# A helical minibinder against a clostridial AraC family regulator

The surface covered by the binder consisted of a helical face near the N-terminus of the target chain and, beside it, the end of another helix with the loop that follows. It combined aromatic and aliphatic side chains with glutamines and glutamates. The target was an AraC family transcriptional regulator from Clostridia, and the sequence used may represent a single domain.

Target sequence: MTQYFSQQTELIKEIHQQLTEHLDQRFTIAELSKQYLINTSTLKEIFKAVYGQPIATYMKEFRVRQAMKLLRETDASIADIANQVGYETQGKFSKAFKDVVQVLPTEYRKMQH

Starting sequence of the 79-residue minibinder: MSEEEILKILKEILGNQAEFKKQVKKGKMSKSKQKLIMNRWKREINFLKKEDKKGKLKKLVKKAQKTHKKLEKLLKEMQ

Predicted starting complex, target first:
């Protein structure tokens, strides 16, 4: 199975690019499965084999890391950053950010100065 | 790989090849995605052929290969 999954590198890199280049959008496993014509169980296994984590966990951490960059490099509001990295509400964003970084986005930004 | 694992994946490929044909005929798939998927299946089918060491799934492998070639011809004719 691992050798089978390693042959899917081109596919999984394309999916990763779609996910990370459109952070303001969310894609379900079912949507990706239909889009690339690959079964959901196989998609989950390949992504985890290549990137080390399930898609949902990986994308949560990726979105938060991108938000950390925006907090450091721009004056964008917390609400605007939340929307840019794909959270419907500032509250959902702040909870996810704290879960990953262990401080609130506003606290993180203050620490940078 | 076990024969059961190979059989499962080959059946999934065949089902998805049928869906691919439908989507391409409806114009619902970009040329870059068509190429990505077709290249993936060519590699997968060749890999599964080698994993079927006893040749018990030879008919199914040949069906997937034949369908793949028919899809290649379809894509060239639609250019």
């Amino acid at each position: 199975m691992t050798q089978y999954f390693s042959q899917q590198t081109e596919l999984i890199k394309e999916i990763h690019q779609q996910l990370t280049e459109h952070l303001d959008q969310r894609f379900t496993i079912a949507e990706l499965s239909k889009q690339y014509l690959i079964n959901t169980s196989t998609l989950k296994e390949i992504f985890k084999a290549v990137y080390g984590q399930p898609i949902a966990t990986y994308m949560k951490e990726f979105r938060v890391r991108q938000a950390m960059k925006l907090l450091r490099e721009t004056d964008a509001s917390i609400a605007d950053i939340a929307n840019q990295v794909g959270y419907e509400t500032q509250g959902k964003f702040s909870k996810a950010f704290k879960d990953v970084v262990q401080v609130l986005p506003t606290e993180y930004r203050k620490m940078q100065h | 790989m076990s024969e059961e694992e190979i059989l499962k994946i080959l059946k999934e490929i065949l089902g998805n090849q049928a869906e691919f044909k439908k989507q391409v005929k409806k114009g619902k798939m970009s040329k870059s995605k068509q190429k990505l998927i077709m290249n993936r299946w060519k590699r997968e089918i060749n890999f599964l052929k080698k994993e079927d060491k006893k040749g018990k799934l030879k008919k199914l492998v040949k069906k997937a290969q034949k369908t793949h070639k028919k899809l290649e011809k379809l894509l060239k004719e639609m250019q």

All structures were computed, and all effects on binding are predictions that have not been tested by experiment.

In the starting model, binder helix 2 ran along the target's helical face, from Q3 and Y4 to E14, and also reached target Y36 and L37. Helix 1 met target M1 and Y4 as well as the loop residues L37 and N39. In each round, mutations were made in the best design so far, called the template. Residues below belong to the binder unless assigned to the target.

## The helical face and the adjoining loop

Round 1 introduced E44Q in helix 2, and the design ranked worse. E44 had rested against target Y4 and Q8 and formed hydrogen bonds with both, whereas the glutamine only grazed target Y4, Q7 and Q8. An amide resembles a carboxylate in size but differs in charge and hydrogen bonding, and in this setting it apparently could not hold the same partners. The starting design remained the template.

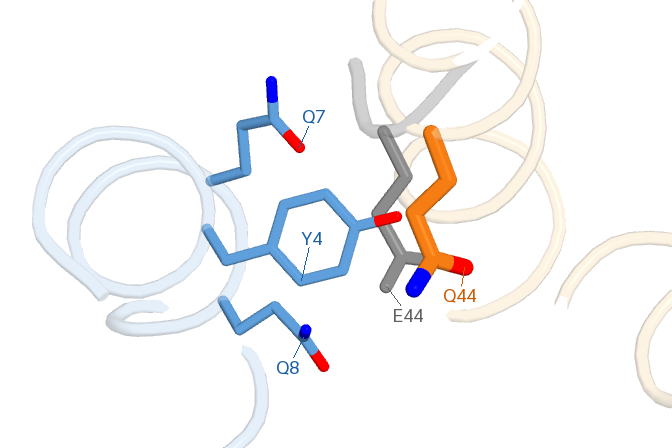
E44Q is shown with the old side chain in gray, the new one in orange, and target Y4, Q7 and Q8 in blue. These views use one predicted model apiece and draw its polar contacts as dashes; the text counts only contacts that most of the models share.

In round 2, E5D in helix 1 was paired with L36R in helix 2, and predicted binding was far weaker. E5 had touched target M1, while L36 had lain against target E10, L11, E14 and Y36. The variant could not be placed reliably on the target. Arginine might seem suited to the glutamates, but its charge may have been poorly accommodated beside the leucine and tyrosine. Its effect could not be separated from that of E5D, and neither was kept.

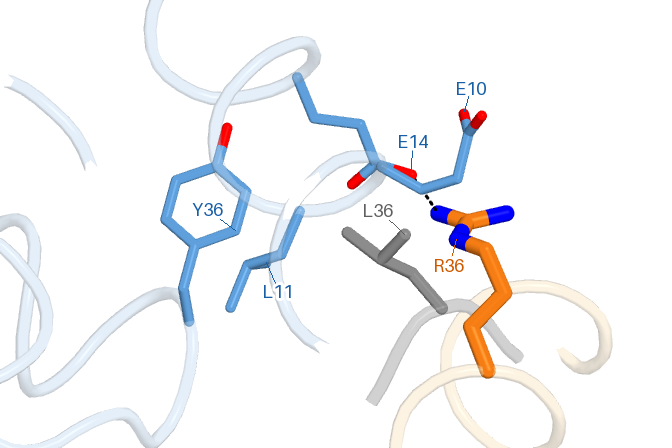
L36R is shown with target E10, L11, E14 and Y36.

With N16F in helix 1, the mutation of round 3, the modelled interface improved. The asparagine had contacted target L37 and formed a hydrogen bond to its backbone. Phenylalanine gave up that bond but spread across target L37, I38 and N39. Broader coverage of this partly hydrophobic loop probably outweighed the polar interaction, and N16F entered the template.

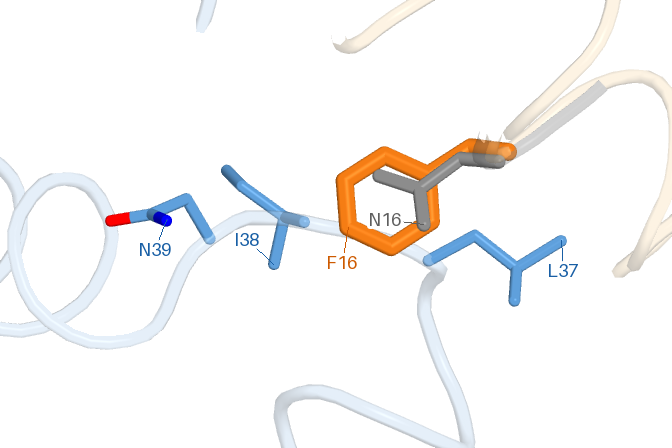
N16F is shown beside target L37, I38 and N39.

F47S, made in helix 2 in round 4, scored far below the template and was discarded. The phenyl ring had been seated against target Q3, Y4 and Q7, but serine scarcely reached target Y4. L36 also lost contact with target E10, and E44 lost its hydrogen bond to target Y4. These losses suggested that the large ring helped to position the helix as well as covering the surface next to it.

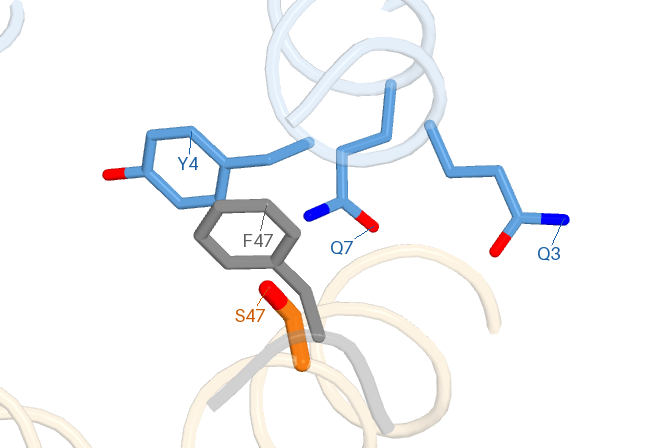
F47S is shown with target Q3, Y4 and Q7.

Round 5 combined S32R and R40S, both in helix 2, and the variant was predicted to bind better. S32 had lacked a steady partner, whereas R32 formed a salt bridge with target E14. R40 had lain against target Q8 and L11 and bonded to the backbone of target Y36 and L37; the serine only brushed target Q7, Q8 and L11. Elsewhere, R43 exchanged its salt bridge with target E10 for a hydrogen bond to the backbone of target Q7, and L48 came against target Y4. The gain may have come from the new charge pair, from the helix settling once a bulky residue was gone, or from both. Both mutations were carried forward.

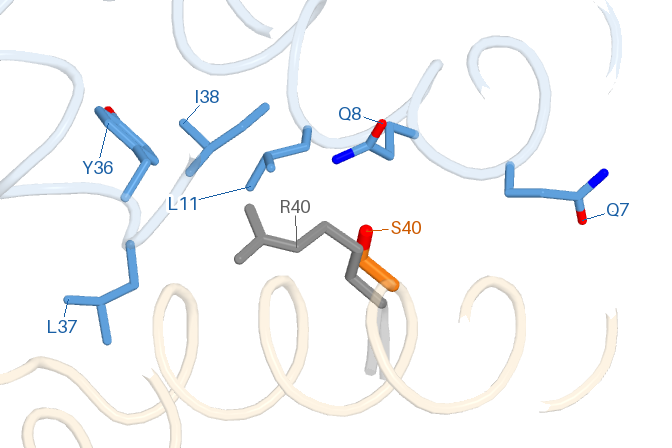
R40S is shown among target Q7, Q8, L11, Y36, L37 and I38.

## Nonpolar contacts with target Y4, Y36 and L37

The round 6 variant, with I13G in helix 1 and L36F in helix 2, ranked far worse and was set aside. I13 had made only marginal contact with target Y4, while L36 had occupied the patch around target L11 and Y36. No dependable arrangement of the new complex emerged. Glycine can destabilize a helix and a rigid ring could have crowded the patch, but either explanation was conjecture.

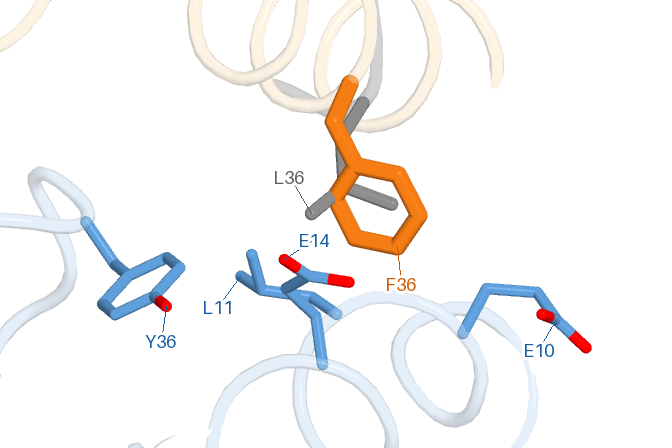
L36F is shown against target E10, L11, E14 and Y36.

Round 7 placed I9V and I13D in helix 1, and the modelled interface deteriorated sharply. The binder shifted, so that the firm contact at position 9 and the faint one at position 13 both moved from target Y4 to target N39. K33, S40 and W41 gained hydrogen bonds, but L36 left target Y36, and R43 and E44 lost their bonds to target Q7 and Q8, respectively. A charge in place of a hydrophobic side chain may have disturbed the seating of helix 1. The template was unchanged.

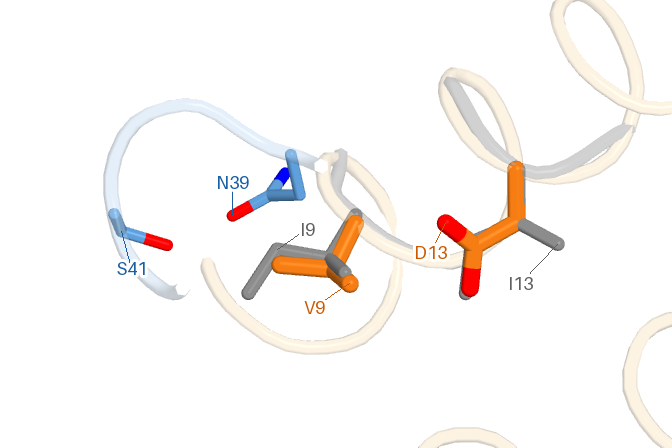
I9V and I13D are shown with target N39 and S41, with the old binder superposed on the new pose.

After M1L at the N-terminus and F20L in helix 1 were introduced in round 8, predicted binding was weaker. M1 had leaned on target Y4, whereas leucine merely skimmed the target's own M1. L20 kept the contact that F20 had made with target L37, and W41 gained a hydrogen bond to that residue's backbone. However, I9 parted from target Y4, and L36 from target L11 and Y36. Looser nonpolar packing was the likely cost, and the pair was dropped.

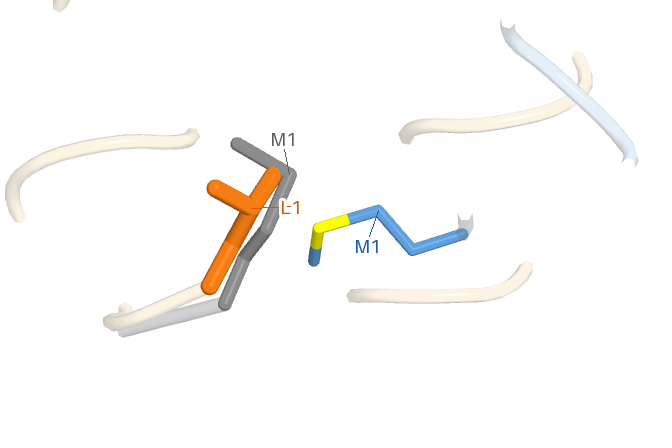
M1L is shown near target M1, with the old binder superposed on the new pose.

Round 9 joined M1W with R43Y in helix 2, and the result scored below the template, which was retained. The binder moved, and the tryptophan met target E45 instead of target Y4. The tyrosine lacked the arginine's hydrogen bond to the backbone of target Q7 and only grazed target Y4. K33 and S40 gained hydrogen bonds, but I9 moved from target Y4 to N39, L36 left target Y36, and E44 lost its bond to target Q8. One or both aromatic groups seemed to favor a less suitable orientation.

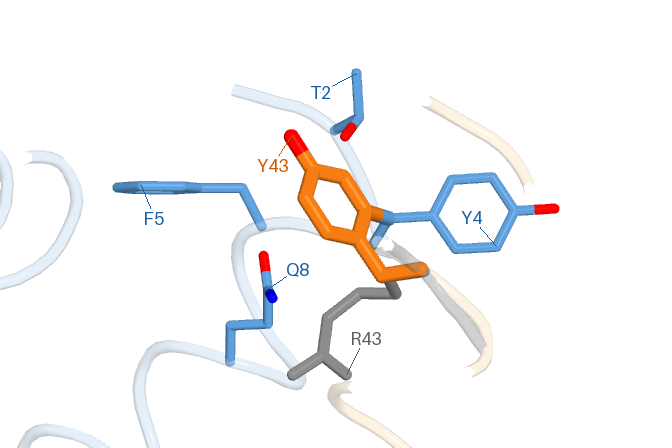
R43Y is shown with target T2, Y4, F5 and Q8, with the old binder superposed on the new pose.

F20S and L36M, tested in round 10, gave a design predicted to bind far worse, and neither was adopted. F20 had covered target L37 and L36 the neighboring patch, but the variant's position was too uncertain for contacts to be assigned. Serine offers little nonpolar surface to a leucine, and methionine is more flexible than the branched residue it replaced, so both sites may have suffered.

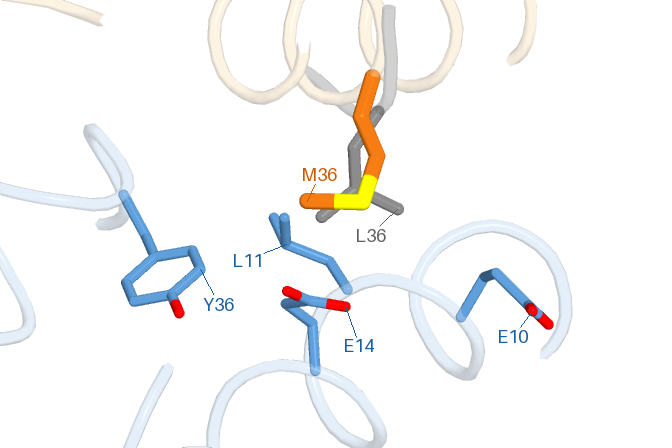
L36M is shown beside target E10, L11, E14 and Y36.

## The target helix from Y4 to Q17 and its flanking loop

Round 11 repeated E44Q, and this time the design ranked better and became the template. Q44 stayed against target Y4 and Q8 and kept the hydrogen bond to the tyrosine, losing only the one to target Q8. In round 1, the same side chain had hardly engaged the target. N16F, S32R and R40S had been added since, and presumably altered its surroundings. A neutral amide costs less to bury than a carboxylate, particularly one no longer accompanied by R40 a turn away, although the contacts alone did not explain the gain.

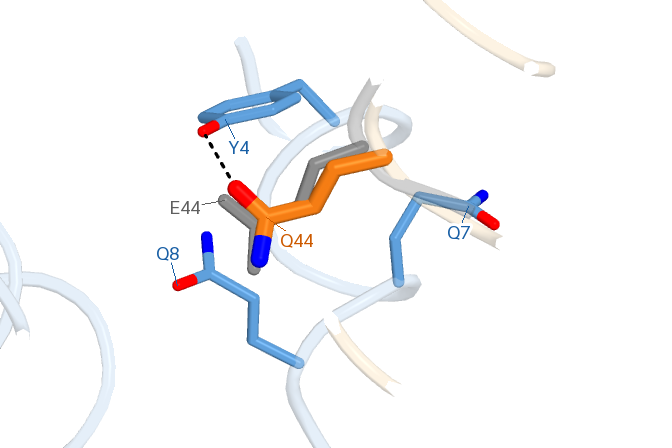
E44Q is shown with target Y4, Q7 and Q8.

In round 12, F16H was combined with L48E in helix 2, and predicted binding was much weaker. Histidine contacted target L37, I38 and N39 as phenylalanine had, but E48 lost the leucine's contact with target Y4 and found no lasting replacement. M1 and I9 also left that tyrosine, and L36 left target Y36, although Q44 gained a hydrogen bond to target Q8. The pattern pointed to disruption of the nonpolar cluster around target Y4, without excluding a cost from the more polar ring at position 16. Both mutations were rejected.

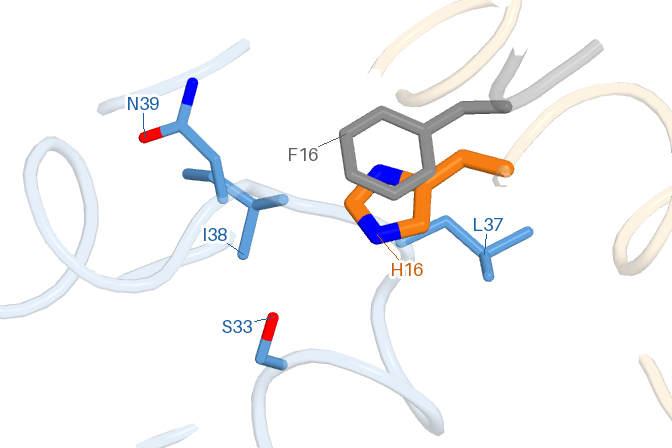
F16H is shown with target S33, L37, I38 and N39.

R32Q left the ranking essentially unchanged in round 13. The salt bridge with target E14 became a hydrogen bond, suggesting that a long neutral donor could serve about as well as a positive charge. The template kept R32.

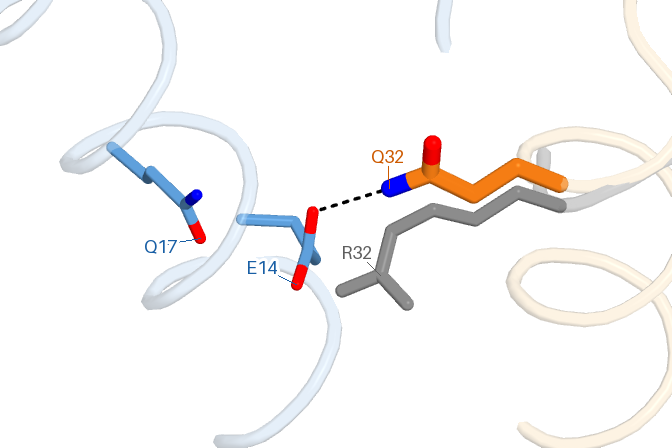
R32Q is shown beside target E14 and Q17.

Round 14 introduced I9A and L36V, and the modelled interface improved. Alanine still reached target Y4, while valine retained target L11 and E14 but gave up target E10 and Y36. R32 gained a hydrogen bond to target Q17, whereas E12 and I37 lost contact with target N39 and L37, respectively. Smaller nonpolar side chains may have let the helices fit more comfortably, though the contacts offered no clear explanation. The two mutations passed into the template together.

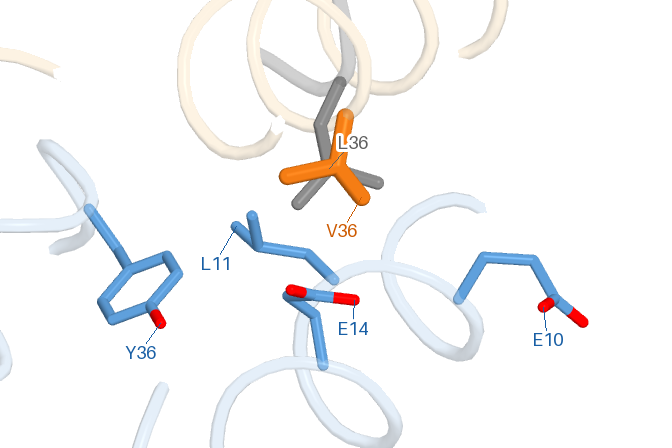
L36V is shown with target E10, L11, E14 and Y36.

The pairing of R43Q and L48H in round 15 ranked far worse and was not retained. Q43 preserved the hydrogen bond to the backbone of target Q7, added bonds to target S6, and lay against target F5 and Q7. Binder N39 and S40 also met target Q7, and E12 bonded to target N39. Yet H48 lost the leucine's hold on target Y4, M1 and A9 withdrew from that ring, and Q44 no longer bonded to it. The new, largely polar interactions apparently could not compensate for uncovering the tyrosine.

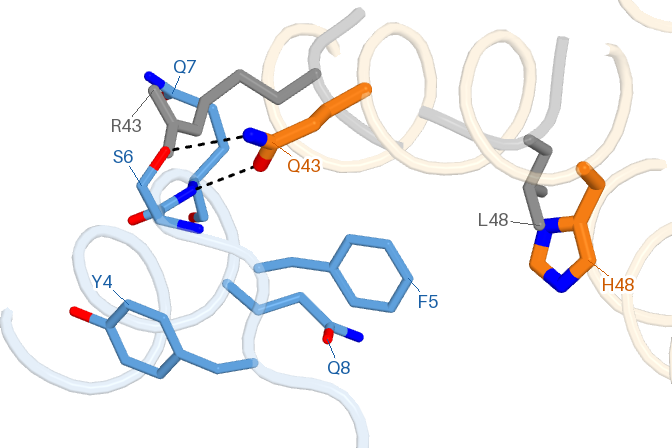
R43Q and L48H are shown with target Y4, F5, S6, Q7 and Q8.

In round 16, F47K scored far below the template, which stayed as it was. Phenylalanine had covered target Q3, Y4 and Q7, and with lysine no credible binding mode was found. Together with F47S, this implied a need for a broad nonpolar surface, which neither a small polar residue nor a long charged one supplied.

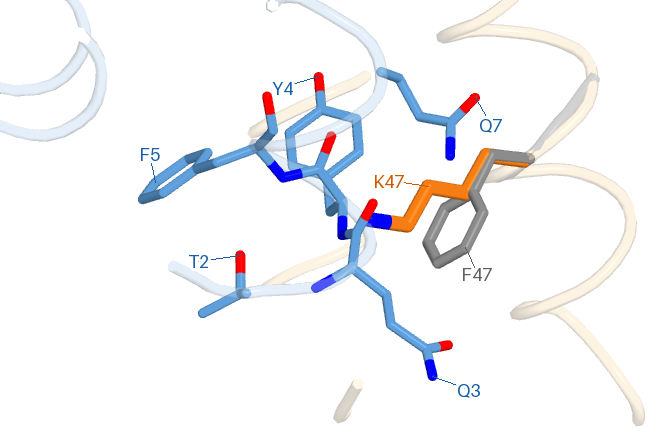
F47K is shown with target T2, Q3, Y4, F5 and Q7, with the variant superposed on the earlier design's pose.

Round 17 brought F16L and F20D into helix 1, and the variant was predicted to bind far worse. Both rings had contacted target L37, with F16 extending to target I38 and N39, and without them the binder had no well-defined placement. Aspartate was probably a poor neighbor for the target leucine, and L16 may have covered less of the loop. Neither mutation was kept.

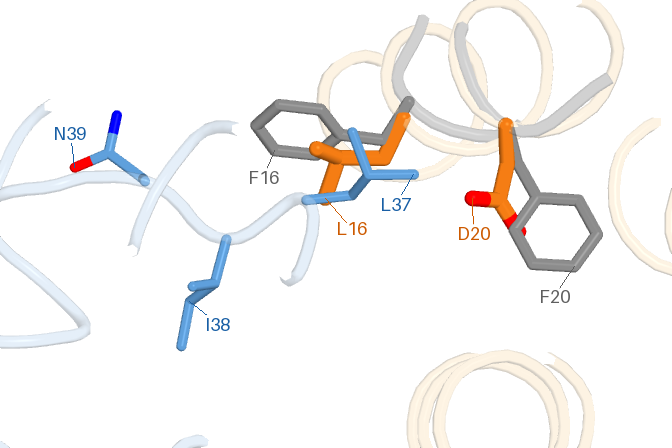
F16L and F20D are shown with target L37, I38 and N39, with the variant superposed on the earlier design's pose.

## The interface as a whole

The best design was that of round 14, which carried I9A, N16F, S32R, L36V, R40S and E44Q. It ranked far better than the starting design, and its interface was predicted with confidence.

Final sequence: MSEEEILKALKEILGFQAEFKKQVKKGKMSKRKQKVIMNSWKRQINFLKKEDKKGKLKKLVKKAQKTHKKLEKLLKEMQ

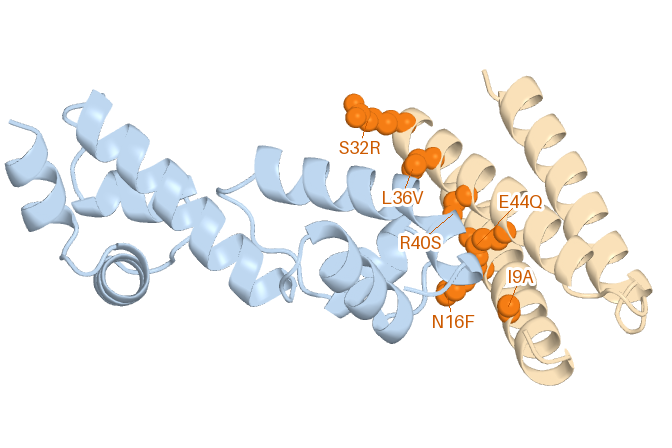
The final complex is shown with the target in pale blue, the binder in pale orange, and side chains that differ from the start as orange spheres.

The predictions favored a binder that covered two hydrophobic features of the target. Target Y4 was surrounded by nonpolar M1, A9, F47 and L48, with the clearest evidence supporting the aromatic ring at position 47. The loop around target L37 was covered by F16, F20 and W41, and at position 16 an aromatic side chain was preferred to a hydrogen-bonding amide.

Along helix 2, the models favored a compact, branched aliphatic residue at position 36 against target L11, and a long hydrogen-bond donor, charged or neutral, at position 32 opposite target E14. R43 bonded to the backbone of target Q7, and a small residue sufficed at position 40. Glutamine was preferred at position 44 only in the later background, where it stayed bonded to target Y4.

The predictions argued most directly against small polar or charged residues at position 47. On the less certain evidence of paired mutations, they also disfavored polar replacements at positions 20 and 48, glycine or aspartate at 13, and arginine, phenylalanine or methionine at 36. Hydrogen bonds gained elsewhere did not rescue any variant that lost nonpolar packing around target Y4.